# Editing a nanobody against a bacterial SCP orthologue domain

The target is a bacterial SCP orthologue domain-containing protein, and the binder is a nanobody, numbered sequentially rather than by an antibody scheme.

Target sequence: MRDQEVLEEVKSTLALLTAKAPGRAIEVRVPPYAAVQCGDGPTHTRGTPANVIEMNAPTWLALAKGEINWADALINGDIIASGVRADLSEYLPLRIQS

Starting design: QVQLVESGGGSVQAGGSLRLSCAASGSKFDGDVWGWYRQAPGKQRELVAAISDNMMTAYADFVKGRFTISRDNAKNTVYLQMNSLKPEDTAVYYCKAEWDNHGEYEEDDYYWGQGTQVTVSS

Predicted starting complex, target first:
């Protein structure tokens, strides 16, 4: 798969996440492709974000599509989550209809 | 500057249908994601449906196949077809559009419409 195809899928699924969970309380990173902010709460304005979630593209895409669940991915070490509000479980899966 | 204008709201009996439209005007806007949201009196605004630039869609659980979001990029317009309407669908419906400011780091761009009232009577 070309990196451009993965980039487009990651960007589109992250955009659907921001529509479902509006706000800027949590930074979600899927390196090397993209990052977004989502979730209601205190807005990160400067420095290190208070709530950060990081994972690779296969993990993110599997979560978004509901192929794996949040709790298992976190326990397996597939997600790095830092901060009290770094939790996407209430927004997943995205219920995508492509 | 982008302006979003909703239309198509109104009053309908339970079981009826409405089609909401949201047109973007002003600057060229290809929006990374469009969404329809609703807010009933005394409740928080909630997502109804979203559509991405590659036509991926997502729906709230309460939609249960009754609503369909679509977009017409030639007209910079997003639609919400609402079928089998129920009294609990009564709310103000808002359109939101967002784009990614690639490389331009000063601000994130969200645009909200002013809302259109949908009233479903039993």
């Amino acid at each position: 798969m070309r990196d451009q195809e993965v980039l487009e899928e990651v960007k589109s699924t992250l955009a659907l996440l921001t529509a479902k969970a509006p706000g800027r309380a949590i930074e979600v990173r899927v390196p090397p492709y993209a990052a977004v902010q989502c979730g209601d709460g205190p807005t990160h304005t400067r420095g290190t974000p208070a709530n950060v979630i990081e994972m690779n593209a296969p993990t993110w895409l599997a979560l978004a599509k509901g192929e794996i669940n949040w709790a298992d991915a976190l326990i397996n070490g597939d997600i790095i989550a830092s901060g009290v509000r770094a939790d996407l479980s209430e927004y997943l899966p995205l219920r995508i209809q492509s | 500057q982008v302006q979003l204008v909703e239309s198509g709201g109104g009053s309908v009996q339970a079981g009826g249908s409405l089609r909401l439209s949201c047109a973007a005007s002003g600057s060229k806007f290809d929006g990374d994601v469009w969404g329809w949201y609703r807010q009933a009196p005394g409740k928080q605004r909630e997502l109804v449906a979203a559509i991405s630039d590659n036509m991926m869609t997502a729906y709230a659980d309460f939609v249960k196949g009754r609503f369909t979001i679509s977009r017409d990029n030639a007209k910079n317009t997003v639609y919400l077809q609402m079928n089998s309407l129920k009294p609990e669908d009564t709310a103000v419906y808002y359109c939101k559009a967002e784009w990614d400011n690639h490389g331009e780091y000063e601000e994130d761009d969200y645009y909200w419409g002013q809302g259109t009232q949908v009233t479903v009577s039993s």

Every structure and outcome here is an in silico prediction from a model of the interface, not a measurement.

The starting nanobody lies along a target helix, with its Val33, Leu47, Ser52, Met56 and Ala58 against the stretch from Ser12 to Lys20. Its Tyr37, Asn54 and Glu98 hydrogen-bond to the helix at Ala19, Ser12 and Thr18, respectively. CDR2 also meets the target's C-terminal tail at Ile96 and Gln97. Salt bridges join binder Asp61 to target Arg95 and binder Asp108 to target Arg24.

## 1. T57K and D108I

Together, T57K in CDR2 and D108I in CDR3 are predicted to be tolerated, with no real gain. Lys57 keeps threonine's main-chain pairing with target Gln97 but loses its side-chain hydrogen bond. Ile108 cannot form the salt bridge and only grazes target Arg24. Binder Tyr105 meanwhile reaches target Ala35, which may offset these losses. The starting sequence remains the working design.

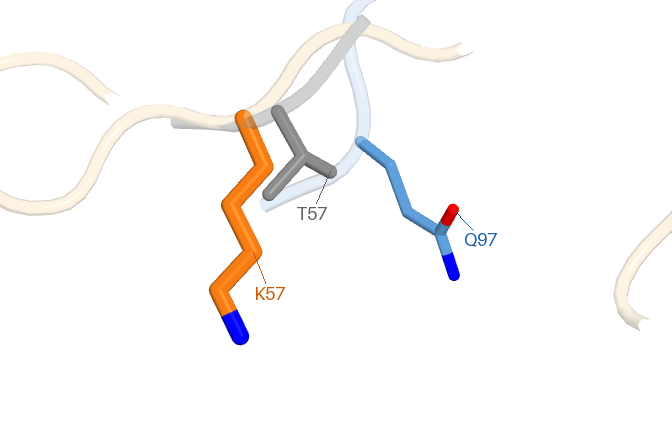
T57K beside target Gln97, with the old side chain gray, the new one orange and the target blue. Each close-up shows one of several predicted models, with close polar atoms joined by dashes; the discussion ignores those that don't recur across predictions.

## 2. K96Y

K96Y, at the base of CDR3, underperforms in silico. The lysine only brushes target Pro22, and with tyrosine the model cannot place the nanobody reliably. So marginal a contact does not explain the result, and the edit is dropped.

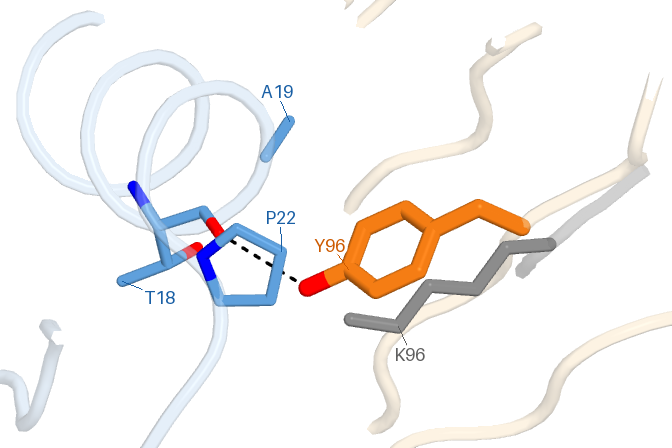
K96Y with target Thr18, Ala19 and Pro22.

## 3. I51Y

The modelled interaction gets weaker with I51Y in CDR2. Ile51 hardly reaches target Leu16, and the mutant has no dependable pose. This position usually faces into a nanobody's core, so a tyrosine might disturb the support beneath CDR2. Isoleucine stays.

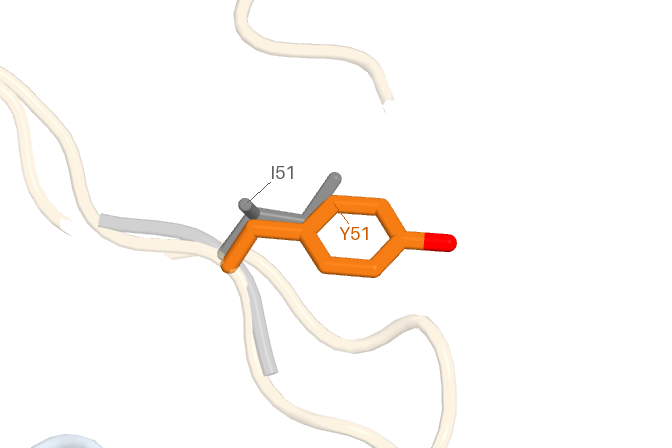
I51Y, with no target residue near enough to be drawn.

## 4. N54H and Y110D

Combining N54H in CDR2 with Y110D in CDR3 is expected to reduce affinity. Asn54 hydrogen-bonds to target Ser12, whereas Tyr110 has no consistent partner. Histidine may not reproduce that bond, but the pose becomes uncertain and the two effects cannot be separated. Neither edit is kept.

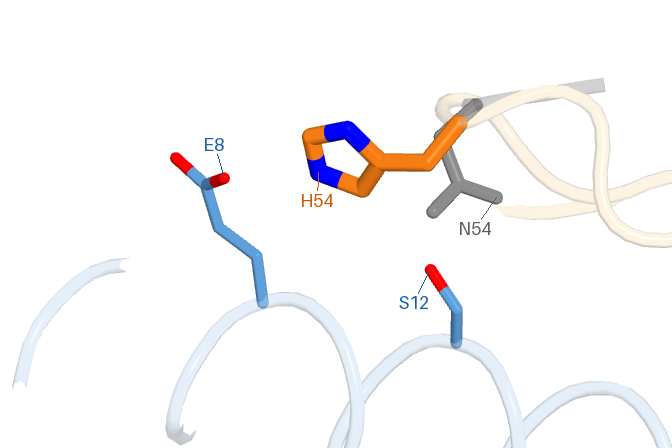
N54H near target Glu8 and Ser12.

## 5. A58Y

A58Y in CDR2 is predicted to be damaging. Alanine's methyl group rests against Leu16 on the target helix, while the tyrosine mutant finds no convincing placement. A long, rigid ring with a polar tip may fit this spot poorly, and the edit is discarded.

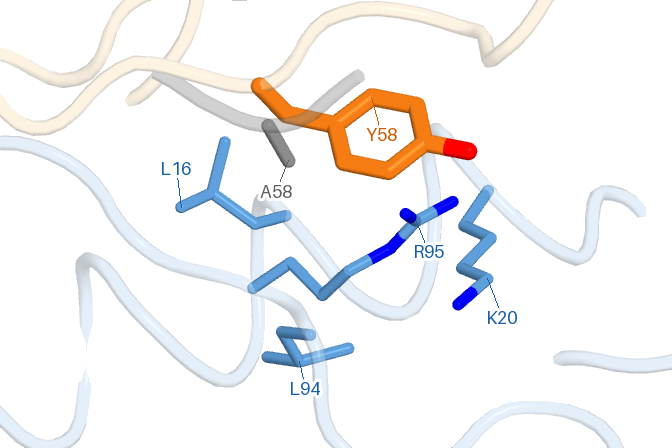
A58Y among target Leu16, Lys20, Leu94 and Arg95.

## 6. A58G

A58G also underperforms the working design in silico and is set aside. Glycine removes the methyl that meets target Leu16 and makes the backbone more flexible, and no reliable complex emerges. The position seems to need some nonpolar bulk of a suitable shape.

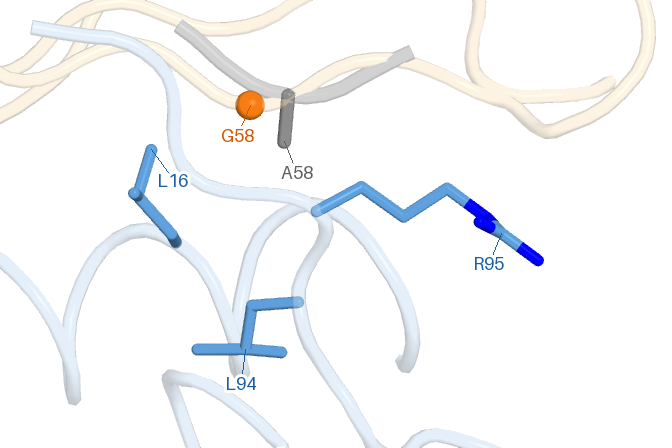
A58G with target Leu16, Leu94 and Arg95.

## 7. V33N

With V33N in CDR1, the modelled interaction weakens. Valine makes a hydrophobic contact with target Ala15, whereas asparagine leaves the docking unresolved. An amide is probably a poor partner for a methyl group, which offers it no hydrogen bond. Valine is retained.

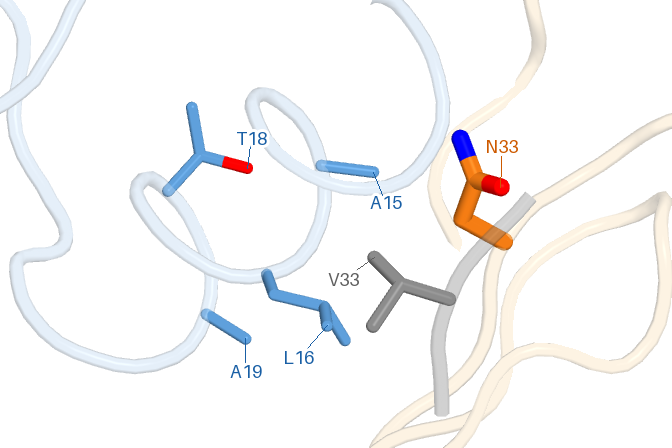
V33N facing target Ala15, Leu16, Thr18 and Ala19.

## 8. S52R and N54S

The CDR2 pair S52R and N54S is expected to lower affinity. Both original residues meet target Ser12, Ser52 by close contact and Asn54 by a hydrogen bond. The mutant cannot be placed with confidence. Arginine could crowd the helix, or serine could fall short of it, and both edits are dropped.

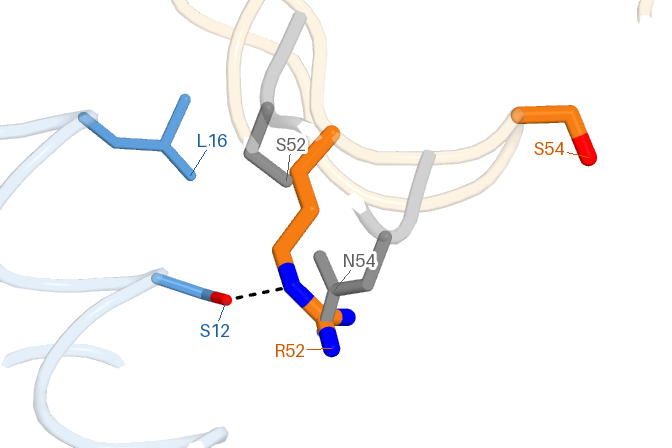
S52R and N54S beside target Ser12 and Leu16.

## 9. I51H and N54I

I51H with N54I, again in CDR2, is predicted to be damaging and is not carried forward. Histidine puts a polar ring at a probably inward-facing position, and isoleucine's side chain cannot make Asn54's hydrogen bond to target Ser12. With no trustworthy pose, either could be responsible.

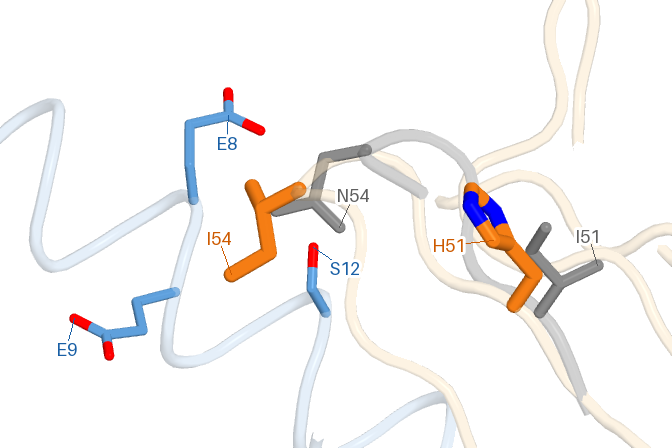
I51H and N54I with target Glu8, Glu9 and Ser12.

## 10. H102L

H102L in CDR3 performs about the same in silico. Histidine skims target Lys11, while leucine settles against Val36 on a target strand. The hydrophobic pairing is reasonable but brings no clear benefit, so the working design is unchanged.

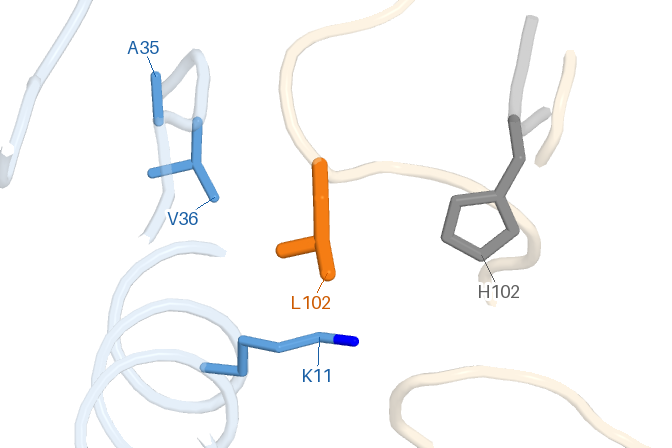
H102L with target Lys11, Ala35 and Val36, the old binder overlaid on the new pose.

## 11. A58L

The modelled interaction gets much stronger with A58L. The partner is still target Leu16, but leucine offers it more hydrophobic surface than alanine does. Given the glycine and tyrosine results, the likely explanation is fit: a branched aliphatic chain fills space that smaller residues leave empty, without the demands of a ring. This mutant becomes the working design.

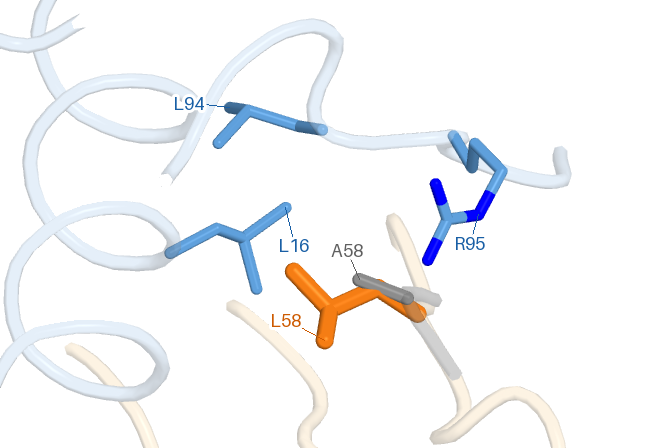
A58L with target Leu16, Leu94 and Arg95.

## 12. L58A and D108L

L58A together with D108L underperforms by a wide margin in silico. The first edit gives back the leucine against target Leu16, and the second replaces an aspartate that now only grazes target Arg24. Losing Leu58 plausibly explains much of the drop. However, the starting design docks with Ala58 and this mutant has no stable pose, so Leu108 may contribute. Neither is kept.

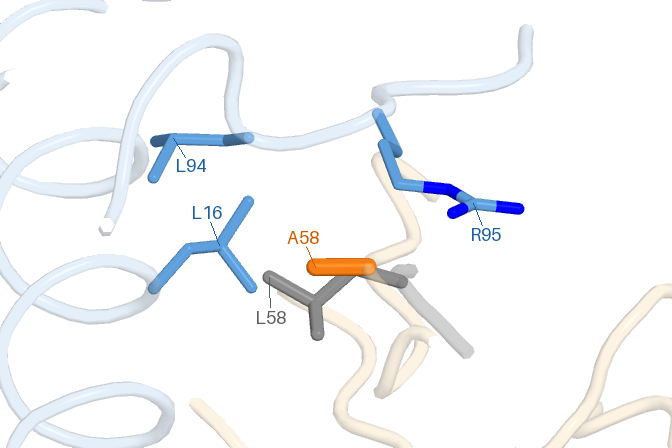
L58A with target Leu16, Leu94 and Arg95.

## 13. E107N

E107N in CDR3 is expected to enhance affinity. Glutamate makes only glancing contact with target Arg24, whereas asparagine lies against target Val36 and hydrogen-bonds to the backbone of Gln37. A short, neutral amide plausibly suits a strand's edge, since it can donate hydrogen bonds as well as accept them. Binder Tyr105 also gains contact with target Ala35, and Tyr110 with Arg24. Asn107 joins Leu58 in the working design.

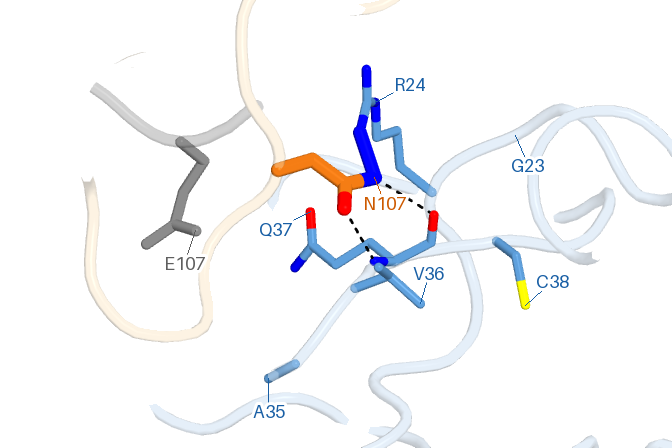
E107N with target Arg24, Val36, Gln37 and their neighbors, the old binder overlaid on the new pose.

## 14. V33L and T57S

V33L paired with T57S weakens the modelled interaction. Leu33 keeps valine's contact with target Ala15 and extends to Leu16. Ser57 preserves the main-chain pairing with target Gln97 but loses the side-chain hydrogen bond. That loss could matter, although it also occurs in the tolerated first mutant, and the larger leucine could crowd the helix. Both edits are dropped.

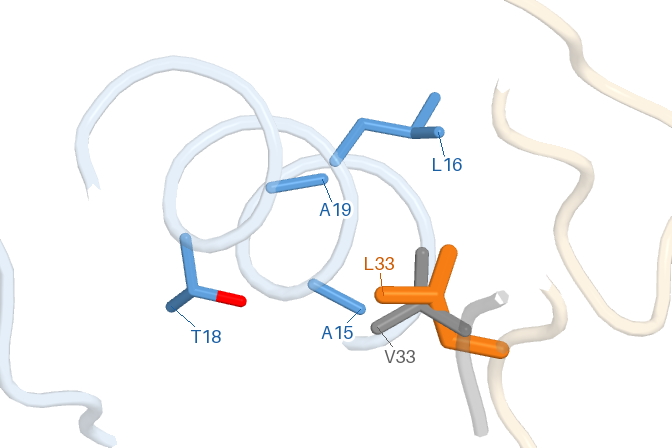
V33L against target Ala15, Leu16, Thr18 and Ala19.

## 15. D32I and E104F

D32I in CDR1 and E104F in CDR3 are jointly predicted to be advantageous. Neither acidic residue has a steady partner. Ile32 now leans on target Lys11 and Ala15, and Phe104 spreads across target Pro32, Tyr33, Ala34 and Ala35. Both plausibly bury nonpolar surface that carboxylates suit poorly, though their shares are unknown.

The interface also shifts. Binder Met56 gains contact along the helix, while Asn54 loses its bond to target Ser12, Tyr105 its packing against Ala35, and Tyr110 its contact with Arg24. Both edits enter the working design.

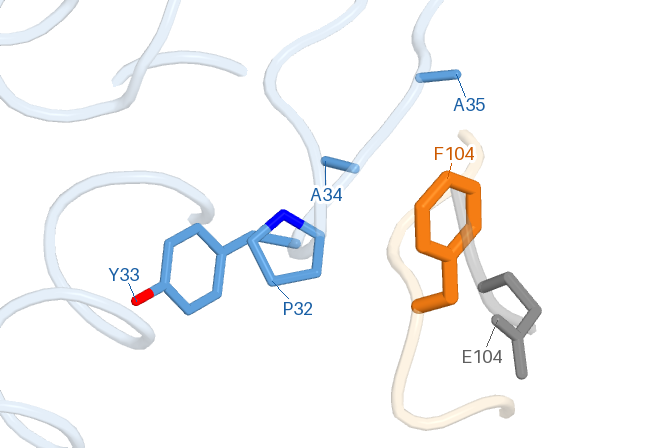
E104F over target Pro32, Tyr33, Ala34 and Ala35, the old binder overlaid on the new pose.

## 16. V33L

On its own, V33L is expected to reduce affinity sharply. Leucine again reaches target Leu16 as well as Ala15, and binder Leu58 picks up target Lys20 and Leu94. But binder Tyr37 loses its hydrogen bond to target Ala19, Leu47 leaves Lys20, and Ser52 leaves Leu16. The extra bulk appears to change how the nanobody sits on the helix, which may also explain mutant 14. Valine stays.

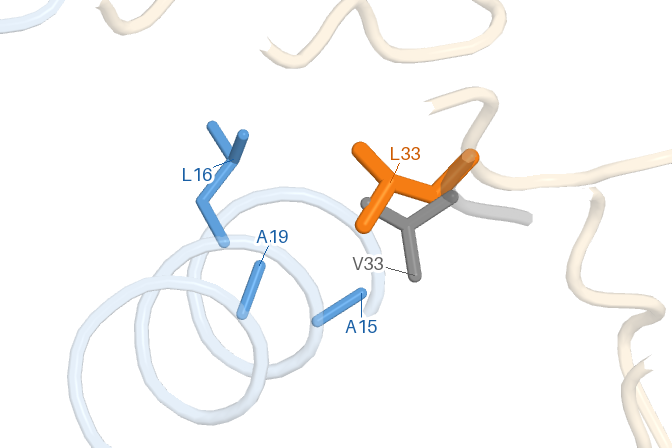
V33L beside target Ala15, Leu16 and Ala19.

## The final design

The best design is mutant 15, which carries D32I, A58L, E104F and E107N. It far outperforms the start in silico, with a confidently predicted interface.

Final sequence: QVQLVESGGGSVQAGGSLRLSCAASGSKFDGIVWGWYRQAPGKQRELVAAISDNMMTLYADFVKGRFTISRDNAKNTVYLQMNSLKPEDTAVYYCKAEWDNHGFYENDDYYWGQGTQVTVSS

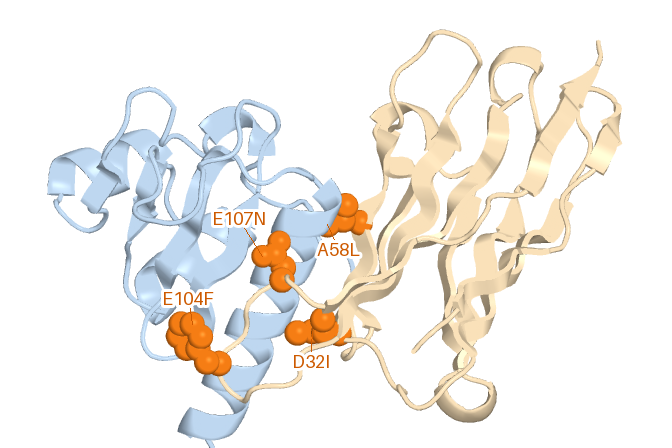
The final complex, with the target pale blue, the binder pale orange and side chains that differ from the start as orange spheres.

## What this target wants

The predictions favor closely fitted nonpolar side chains on the target helix: leucine at binder position 58 against Leu16, valine at 33 against Ala15, and Met56 spanning the helix and tail. The framework's Tyr37 and Leu47 hold the helix's end at Ala19 and Lys20. Near its other end, binder Asp53 hydrogen-bonds to Ser12 and Asp100 forms a salt bridge with Lys11. On the tail, binder Thr57 and Tyr59 hold Gln97.

Along the target strand, they favor a neutral amide at binder position 107, with Tyr105 pairing through its backbone with target Tyr33 and Ala35. Phenylalanine at binder position 104, over that strand, and isoleucine at 32, on the helix, are favored as a pair.

They disfavor glycine or tyrosine at binder position 58, asparagine or leucine at 33, and tyrosine at 51 or 96. Every mutant altering Asn54 also fares worse in silico, though always alongside another edit. An added hydrophobic contact seems to help only when it leaves the nanobody well seated on the helix.